The target was a 2'-5' RNA ligase family protein from Sphingosinicellaceae.

Target sequence: MTDTATPSATDHRPLILTAQLDRTAAARFEALRRAHFPPERNIVPAHVTLFHQLPGSTLDAVVAHLLAVARAQPVLMADVAPPRSLGNGVAFDLRCPELTTLHADLAAHWAGLTIAQDHGRLRPHVTVQNKVSAATAAATLQLLAADFMPWRVQVTGVTLWRYLGGPWQHIRDIGFRAPRR

Starting nanobody, numbered sequentially along the chain: EVQLVESGGGLVQPGGSLRLSCAASGRTSGVTIMAWYRQAPGKGRELVAGIPKKFKTIYADSVKGRFTISRDNAKNTLYLQMNSLRPEDTAVYYCVALFPLVFRRRRPPWGDFMYWGQGTLVTVSS

This is the structural model for those sequences.
Amino acid sequence: MTDTATPSATDHRPLILTAQLDRTAAARFEALRRAHFPPERNIVPAHVTLFHQLPGSTLDAVVAHLLAVARAQPVLMADVAPPRSLGNGVAFDLRCPELTTLHADLAAHWAGLTIAQDHGRLRPHVTVQNKVSAATAAATLQLLAADFMPWRVQVTGVTLWRYLGGPWQHIRDIGFRAPRR
Amino acid sequence: EVQLVESGGGLVQPGGSLRLSCAASGRTSGVTIMAWYRQAPGKGRELVAGIPKKFKTIYADSVKGRFTISRDNAKNTLYLQMNSLRPEDTAVYYCVALFPLVFRRRRPPWGDFMYWGQGTLVTVSS
Repeated sequence: MTDTATPSATDHRPLILTAQLDRTAAARFEALRRAHFPPERNIVPAHVTLFHQLPGSTLDAVVAHLLAVARAQPVLMADVAPPRSLGNGVAFDLRCPELTTLHADLAAHWAGLTIAQDHGRLRPHVTVQNKVSAATAAATLQLLAADFMPWRVQVTGVTLWRYLGGPWQHIRDIGFRAPRR
Repeated sequence: EVQLVESGGGLVQPGGSLRLSCAASGRTSGVTIMAWYRQAPGKGRELVAGIPKKFKTIYADSVKGRFTISRDNAKNTLYLQMNSLRPEDTAVYYCVALFPLVFRRRRPPWGDFMYWGQGTLVTVSS
């Protein structure tokens, strides 16, 4: 029968899933984004996208699945790669095979609910600049690459957001299992 | 920590010049890049010029040929010589010190890696 004879004022606006970084890493990427992203275009925090769009009507099921997955998922370690050009911006790749595996498992579970942009192998990254001239991006890249040293960050969970047509509405932080001592 | 104090801002007519200074003090030994950023009203902060310890200076395209960044290590002071000023150069100018994102063989610091001065206003108008 119809599964929604009376839709409960369900918000159909899309969901976004991001990876959660440790507080120090998150603050550092946020500072870089605030410094380098054009402010009229900088309407979301610095982030690591896992899924750009999930159907908004699936919120309860998505939350339930993420809670189940997170119970078994330890905090991950990721290596921050040197900054790279986006042509008109700059990003930092994160090297974390376990996050790529988690993404693939989630994509398989949500098959048929994801958009084409979310298909394929995850390349996790943090964009700190976009929507600038190529020359501006090249200058920023040179600055950020100077004396770059690889470092490790923790992936501590995932964050679920609702896309509001520009800004994102925070829905839920879902933490992974913390390491013992 | 690091304290950064800018000076030298003011009102100048188009075509004029100003020299900004930034005195750095405190725990500066780990700083790898000194830079000038600016923020015009209603705009975000943007890199103007940077001077890495071991690499060539970096300039935004909008200021190349007009601005010169320099550093006096003995005085621990950063400079920005601004020539041929234009109204679009009107902004608060910030001195910025950047530490490496991590320190070798140590846990990453739990504080900021970008330190900002309080800024000095440059106004270019007739």

Every structure and every effect on binding described here was a computer prediction, not a measurement.

## Mutant 1: p.Tyr59Asn

In a word, the prediction for p.Tyr59Asn was neutral. The starting nanobody could not be placed reliably on the target, and the new Asn59 in CDR2 found no consistent partner there. The starting sequence remained the working design.

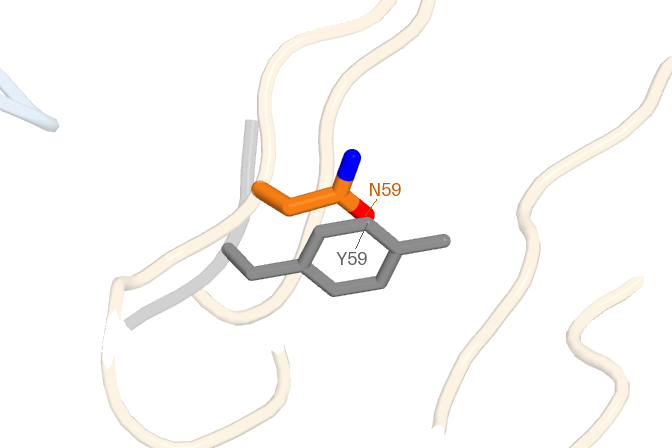
The p.Tyr59Asn change, with the old side chain gray and the new one orange; target residues, blue in other close-ups, were too distant to draw. Dashes in these pictures mark polar contacts in a single prediction; the text counts only contacts that most of the models share.

## Mutant 2: p.Phe55Asn

Following p.Phe55Asn, the nanobody was predicted to bind far more tightly. Its previously uncertain placement became well defined, with Asn55 of CDR2 resting against target Ala146 and hydrogen bonding to target Asp147. A small polar side chain plausibly suited this acidic loop better than a bulky aromatic ring. This mutant became the working design.

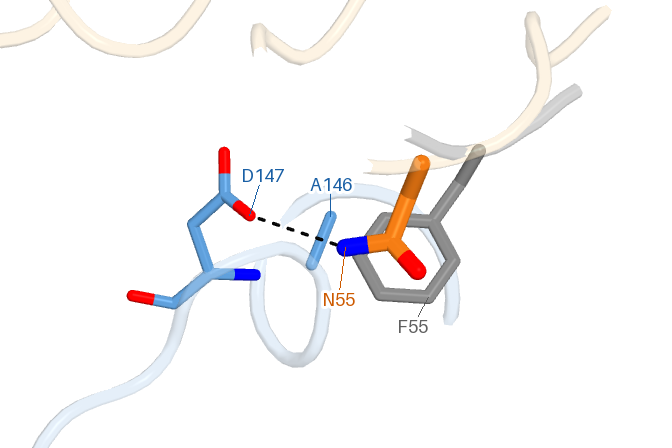
The p.Phe55Asn change beside target Ala146 and Asp147.

## Mutant 3: p.Pro52Thr

The p.Pro52Thr change seemed to leave predicted affinity intact. In CDR2, Pro52 had lain against target Ala146, whereas threonine only grazed that residue and Asp147. Three contacts elsewhere disappeared, perhaps offset by binder Phe113 reaching target Leu32. The working design kept its proline.

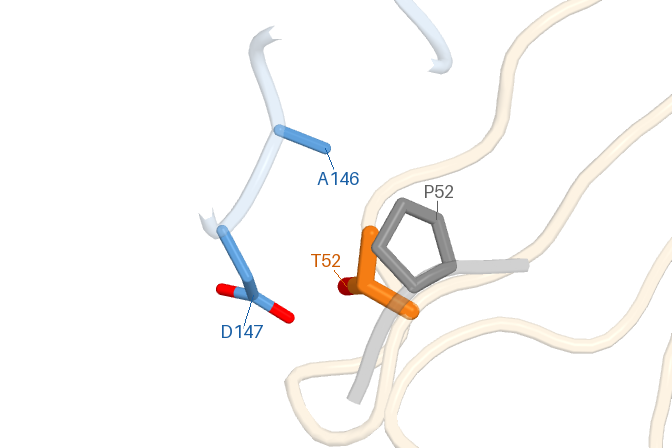
The p.Pro52Thr change beside target Ala146 and Asp147.

## Mutant 4: p.Gly50Val and p.Pro52Phe

The computed verdict on p.Gly50Val with p.Pro52Phe was greatly reduced binding. In CDR2, Gly50 had skimmed target Leu143 and Pro52 had met target Ala146, but the mutant had no dependable placement. Two larger side chains may have crowded this close approach. Neither was kept.

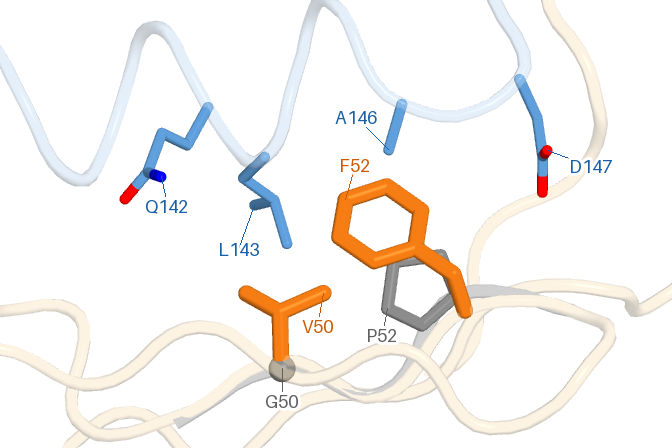
The p.Gly50Val and p.Pro52Phe changes, overlaid on the earlier design's pose, with target Gln142, Leu143, Ala146 and Asp147.

## Mutant 5: p.Val102Gly

The p.Val102Gly change was worth a look, because it greatly improved predicted binding. Val102 in CDR3 had pressed against target Met149 and Trp151, which glycine only brushed. Meanwhile, binder Pro100 reached target Met149, and binder Asn55 hydrogen bonded to the backbone of target Ala146. Removing the branched side chain probably let the loop settle more comfortably. The change joined the working design.

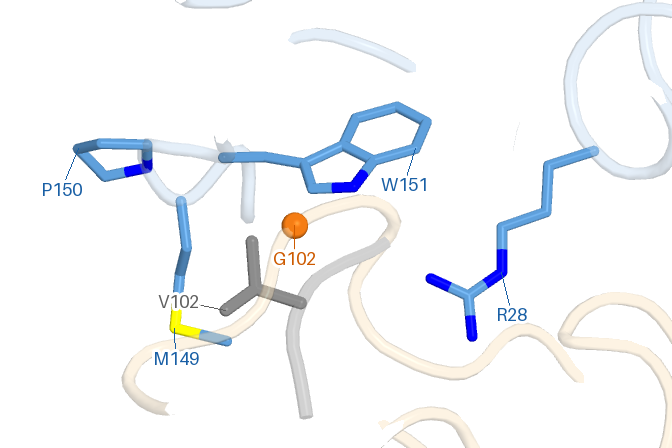
The p.Val102Gly change with target Arg28, Met149, Pro150 and Trp151.

## Mutant 6: p.Ile33Leu and p.Pro52Leu

Summed up briefly, p.Ile33Leu with p.Pro52Leu was predicted to be far worse. Leu33 in CDR1 still met target Leu143, and Leu52 in CDR2 still met target Ala146. However, binder Asn55 lost its hold on target Ala146, and binder Ile58 left target Ala139. The differently shaped side chains may have displaced their neighbours, and the pair was set aside.

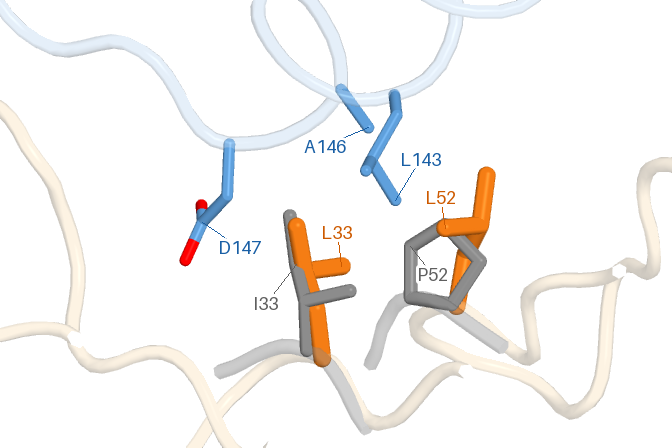
The p.Ile33Leu and p.Pro52Leu changes with target Leu143, Ala146 and Asp147.

## Mutant 7: p.Asn55Gly and p.Leu101Phe

After p.Asn55Gly and p.Leu101Phe, the nanobody was expected to bind about as tightly as the working design. Glycine gave up the contacts of Asn55 with target Ala146. In CDR3, Phe101 kept leucine's contacts with target Leu32, Phe92 and Trp151, and also leaned on target Arg28 and Phe29. That largely hydrophobic patch apparently had room for a ring, but neither change was adopted.

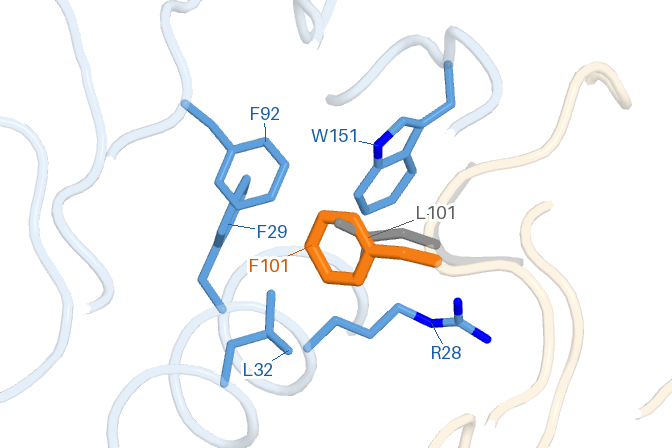
The p.Leu101Phe change among target Arg28, Phe29, Leu32, Phe92 and Trp151.

## Mutant 8: p.Gly50Val

On its own, p.Gly50Val seemed to diminish predicted affinity sharply. Valine made fuller contact with target Leu143 than glycine had, but binder Ile58 lost that same partner, and binder Asn55 and Pro100 also lost packing. The added bulk probably acted as a wedge between the surfaces. Gly50 stayed.

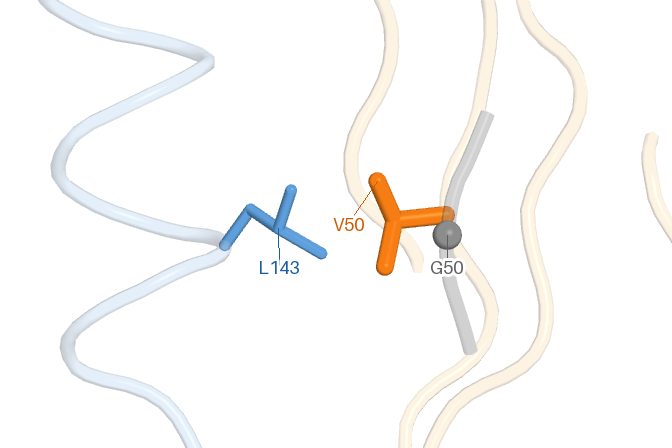
The p.Gly50Val change beside target Leu143.

## Mutant 9: p.Asn55Gly and p.Pro108Arg

For p.Asn55Gly with p.Pro108Arg, the modelled verdict was essentially unchanged binding. Binder position 55 again let go of target Ala146, while position 108 in CDR3 traded a faint touch on target Arg28 for one on Thr24. Glycine had now been tolerated twice at position 55, suggesting that the earlier gain there owed much to removing phenylalanine. The working design stood.

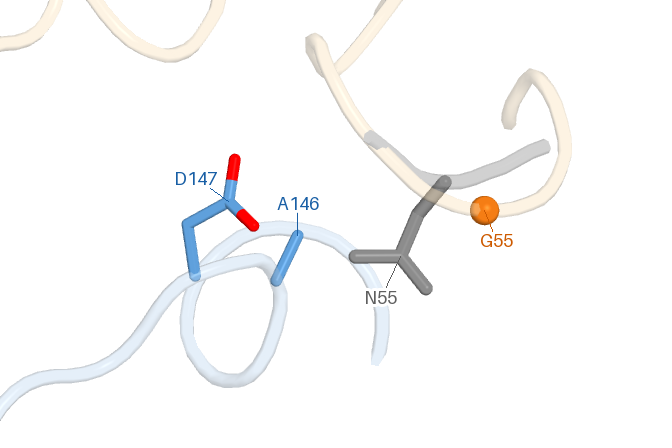
The p.Asn55Gly change beside target Ala146 and Asp147.

## Mutant 10: p.Thr32Tyr and p.Phe113Met

The pairing of p.Thr32Tyr and p.Phe113Met merited a look, because it hardly moved predicted binding. In CDR1, Tyr32 stayed against target Asp147 and formed a hydrogen bond to the backbone of target Ala146, while binder Asn55 lost its own. In CDR3, Met113 retained target Arg28 and Leu32 but not Ala31. Gains and losses appeared to balance, and neither change was carried forward.

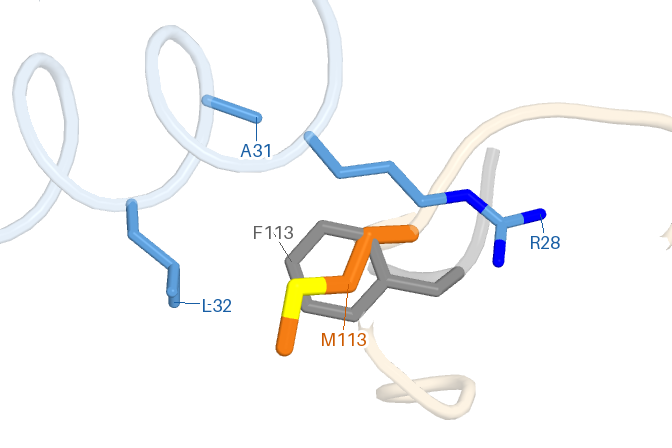
The p.Phe113Met change with target Arg28, Ala31 and Leu32.

## Mutant 11: p.Gly102Glu and p.Arg104Tyr

In short, the prediction for p.Gly102Glu with p.Arg104Tyr was far worse. In CDR3, Glu102 only skimmed target Met149 and Trp151, much as glycine had, and Tyr104 lost arginine's light touch on Met149. Binder Leu101 also parted from target Leu32. A carboxylate beside nonpolar residues may have been costly, though its effect could not be separated from the tyrosine's. Both were dropped.

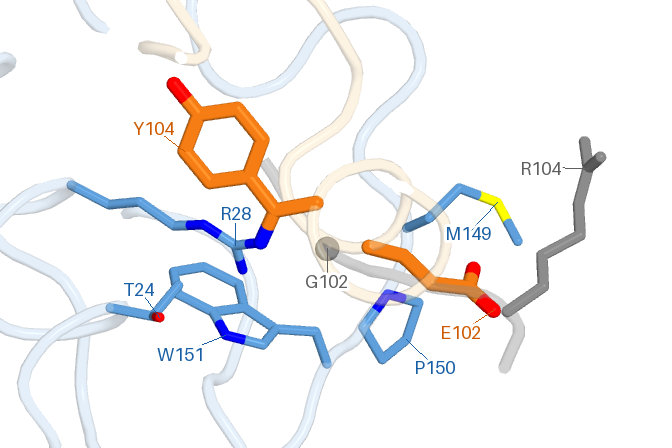
The p.Gly102Glu and p.Arg104Tyr changes with target Thr24, Arg28, Met149, Pro150 and Trp151.

## Mutant 12: p.Phe99Pro

Following p.Phe99Pro, the nanobody was predicted to bind less tightly. Neither residue at this CDR3 position engaged the target consistently, yet neighbouring Pro100 lost target Met149, and binder Thr32 lost target Asp147. Proline restricts the backbone, so it may have acted indirectly by reshaping the loop. Phe99 was retained.

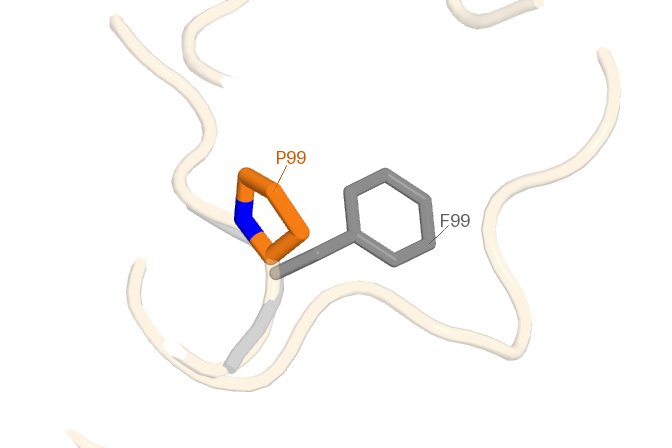
The p.Phe99Pro change, with no target residue near enough to draw.

## Mutant 13: p.Arg106Leu and p.Trp110Asp

Together, p.Arg106Leu and p.Trp110Asp seemed to enhance predicted affinity. In CDR3, position 106 had no lasting target contact before or after, whereas Asp110 hydrogen bonded to target Thr24 where tryptophan had lacked a regular partner. New hydrogen bonds also linked binder Thr32 to target Asp147 and the backbone of binder Phe103 to target Arg28. Aspartate offered the more visible explanation, but neither change was tested alone. Both entered the working design.

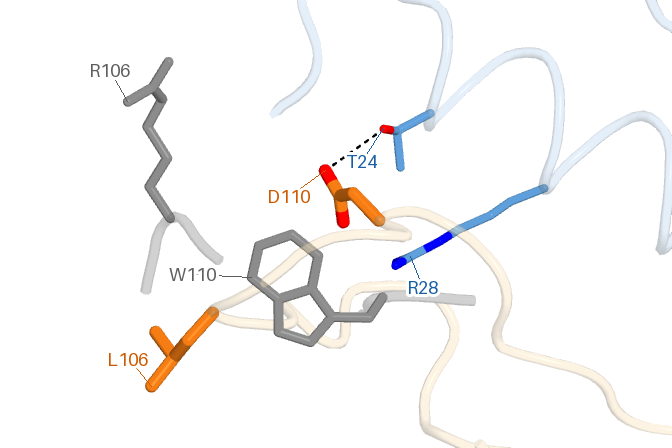
The p.Arg106Leu and p.Trp110Asp changes with target Thr24 and Arg28.

## Mutant 14: p.Ile33Leu

The computed verdict on p.Ile33Leu alone was reduced binding. Binder Ile33 had spanned target Leu143 and Asp147, but leucine reached only Leu143. Since the two side chains are isomers, the position of the branch probably mattered more than size or hydrophobicity. Isoleucine stayed.

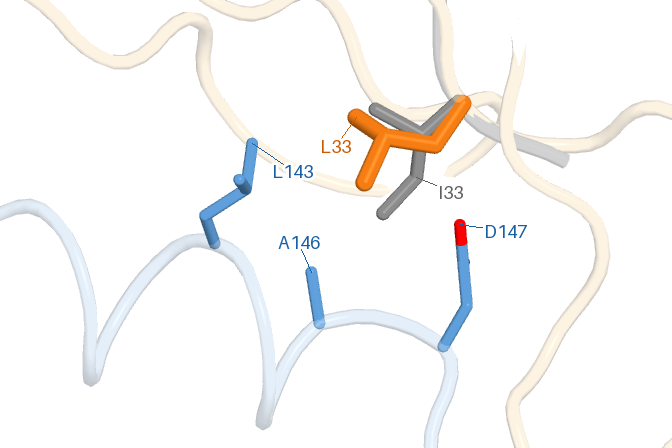
The p.Ile33Leu change with target Leu143, Ala146 and Asp147.

## Mutant 15: p.Ile58Asp and p.Gly102Trp

Combining p.Ile58Asp with p.Gly102Trp was worth a look, because it severely impaired predicted binding. Ile58 in CDR2 had lain along target Ala139, Gln142 and Leu143, while binder Gly102 had brushed target Arg28, Met149 and Trp151. The mutant could no longer be positioned with confidence. Charge against a mostly nonpolar helix face, bulk in a tight space, or both could have been responsible. Neither change was kept.

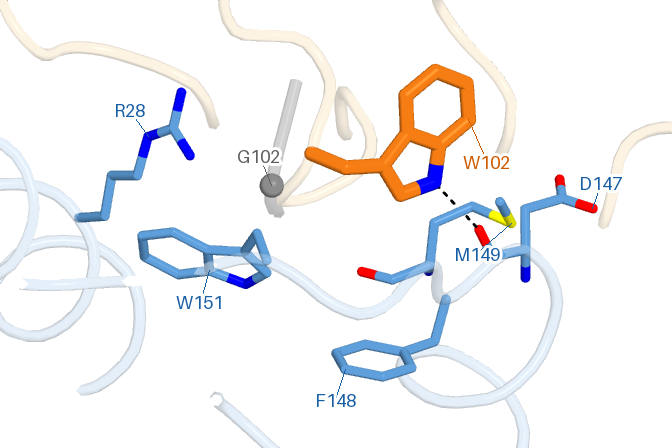
The p.Gly102Trp change with target Arg28, Asp147, Phe148, Met149 and Trp151.

## Mutant 16: p.Thr32Glu

Put in one word, the prediction for p.Thr32Glu was worse. Binder Thr32 had hydrogen bonded to target Asp147, whereas glutamate lost that bond and set one negative charge beside another. Binder Lys53 and Lys54 gained backbone hydrogen bonds to the same aspartate, but these apparently could not offset the likely repulsion and the contacts lost elsewhere. The working design kept threonine.

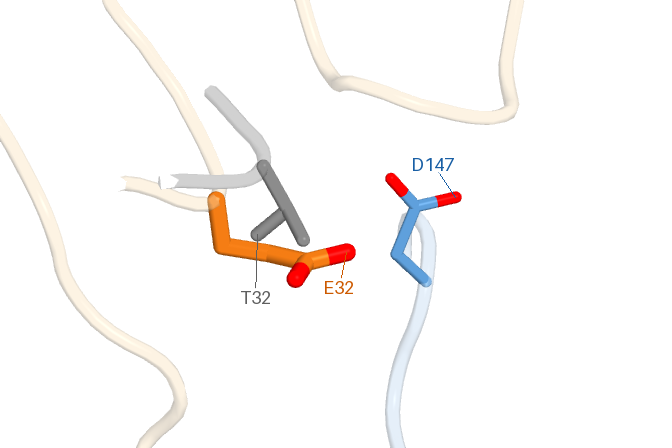
The p.Thr32Glu change beside target Asp147.

## Mutant 17: p.Ile33Trp and p.Phe99Ile

With p.Ile33Trp and p.Phe99Ile, the nanobody was expected to bind far less tightly. Binder Trp33 held on to target Leu143 but not Asp147, and binder Ile99 lost phenylalanine's slight contact with that aspartate. Hydrogen bonds from binder Thr32, Asn55 and Leu101 also vanished. The large indole may have pushed the surfaces apart, although the CDR3 change could have contributed. The pair was discarded.

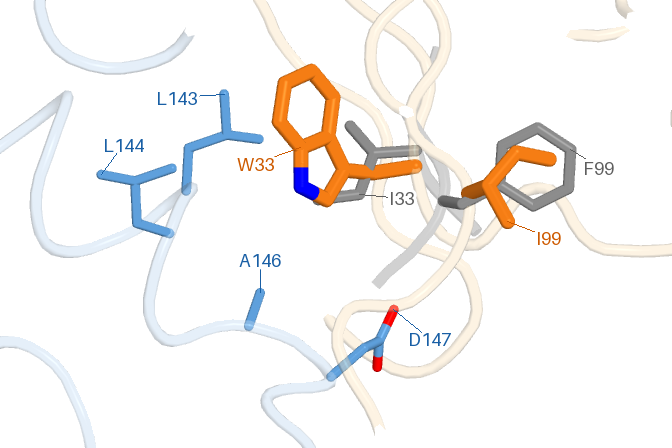
The p.Ile33Trp and p.Phe99Ile changes with target Leu143, Leu144, Ala146 and Asp147.

## Mutant 18: p.Ile58Phe

The p.Ile58Phe change appeared to diminish modelled affinity greatly. Phenylalanine preserved isoleucine's contacts with target Gln142 and Leu143 but lost Ala139, and binder Thr32 and Asn55 lost their hydrogen bonds to the target. The ring probably fitted the helix poorly and shifted the adjoining loops. Ile58 was retained.

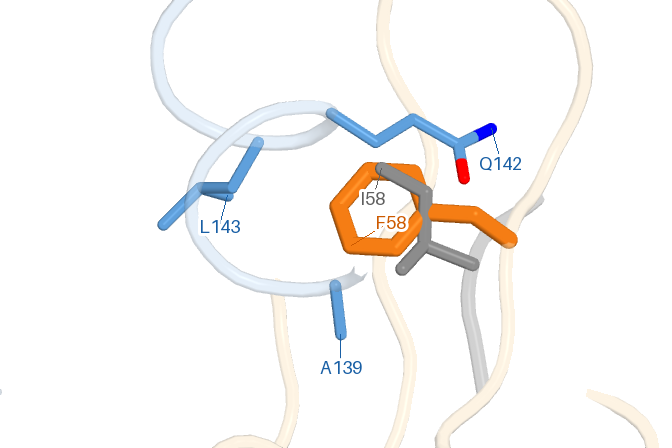
The p.Ile58Phe change with target Ala139, Gln142 and Leu143.

## The final design and the target's preferences

The best design overall was mutant 13, which carried p.Phe55Asn, p.Val102Gly, p.Arg106Leu and p.Trp110Asp. It had a confidently modelled interface and was predicted to bind far better than the start.

Final sequence: EVQLVESGGGLVQPGGSLRLSCAASGRTSGVTIMAWYRQAPGKGRELVAGIPKKNKTIYADSVKGRFTISRDNAKNTLYLQMNSLRPEDTAVYYCVALFPLGFRRLRPPDGDFMYWGQGTLVTVSS

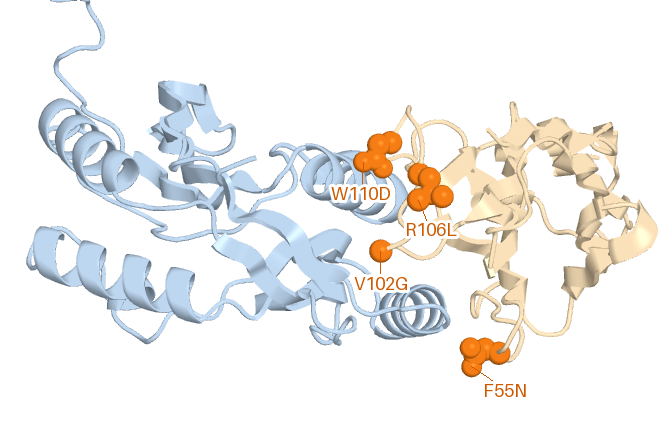
The whole final complex, with the target pale blue, the binder pale orange and the side chains that differ from the start as orange spheres.

Along the target's helix and loop from Ala139 to Asp147, the predictions favored a close fit of shape: isoleucine at binder positions 33 and 58, glycine at 50, and compact proline or threonine at 52. Near target Asp147, they favored an uncharged hydrogen bond donor at binder position 32 and a small residue at 55.

At the hydrophobic patch around target Leu32, Phe92 and Trp151, they favored leucine at binder position 101, with phenylalanine apparently tolerated, followed by glycine at 102. Binder Pro100 and a hydrophobic residue at 113 added packing, while the CDR3 backbone hydrogen bonded to target Arg28. Binder Asp110, which reached target Thr24, was favored in combination with Leu106. Framework residues Tyr37, Leu47, Asp61 and Trp116 also met the target but were never varied.

The predictions argued against extra bulk at binder positions 50, 58 and 102, a phenylalanine at 55, a proline at 99, and a negative charge facing target Asp147.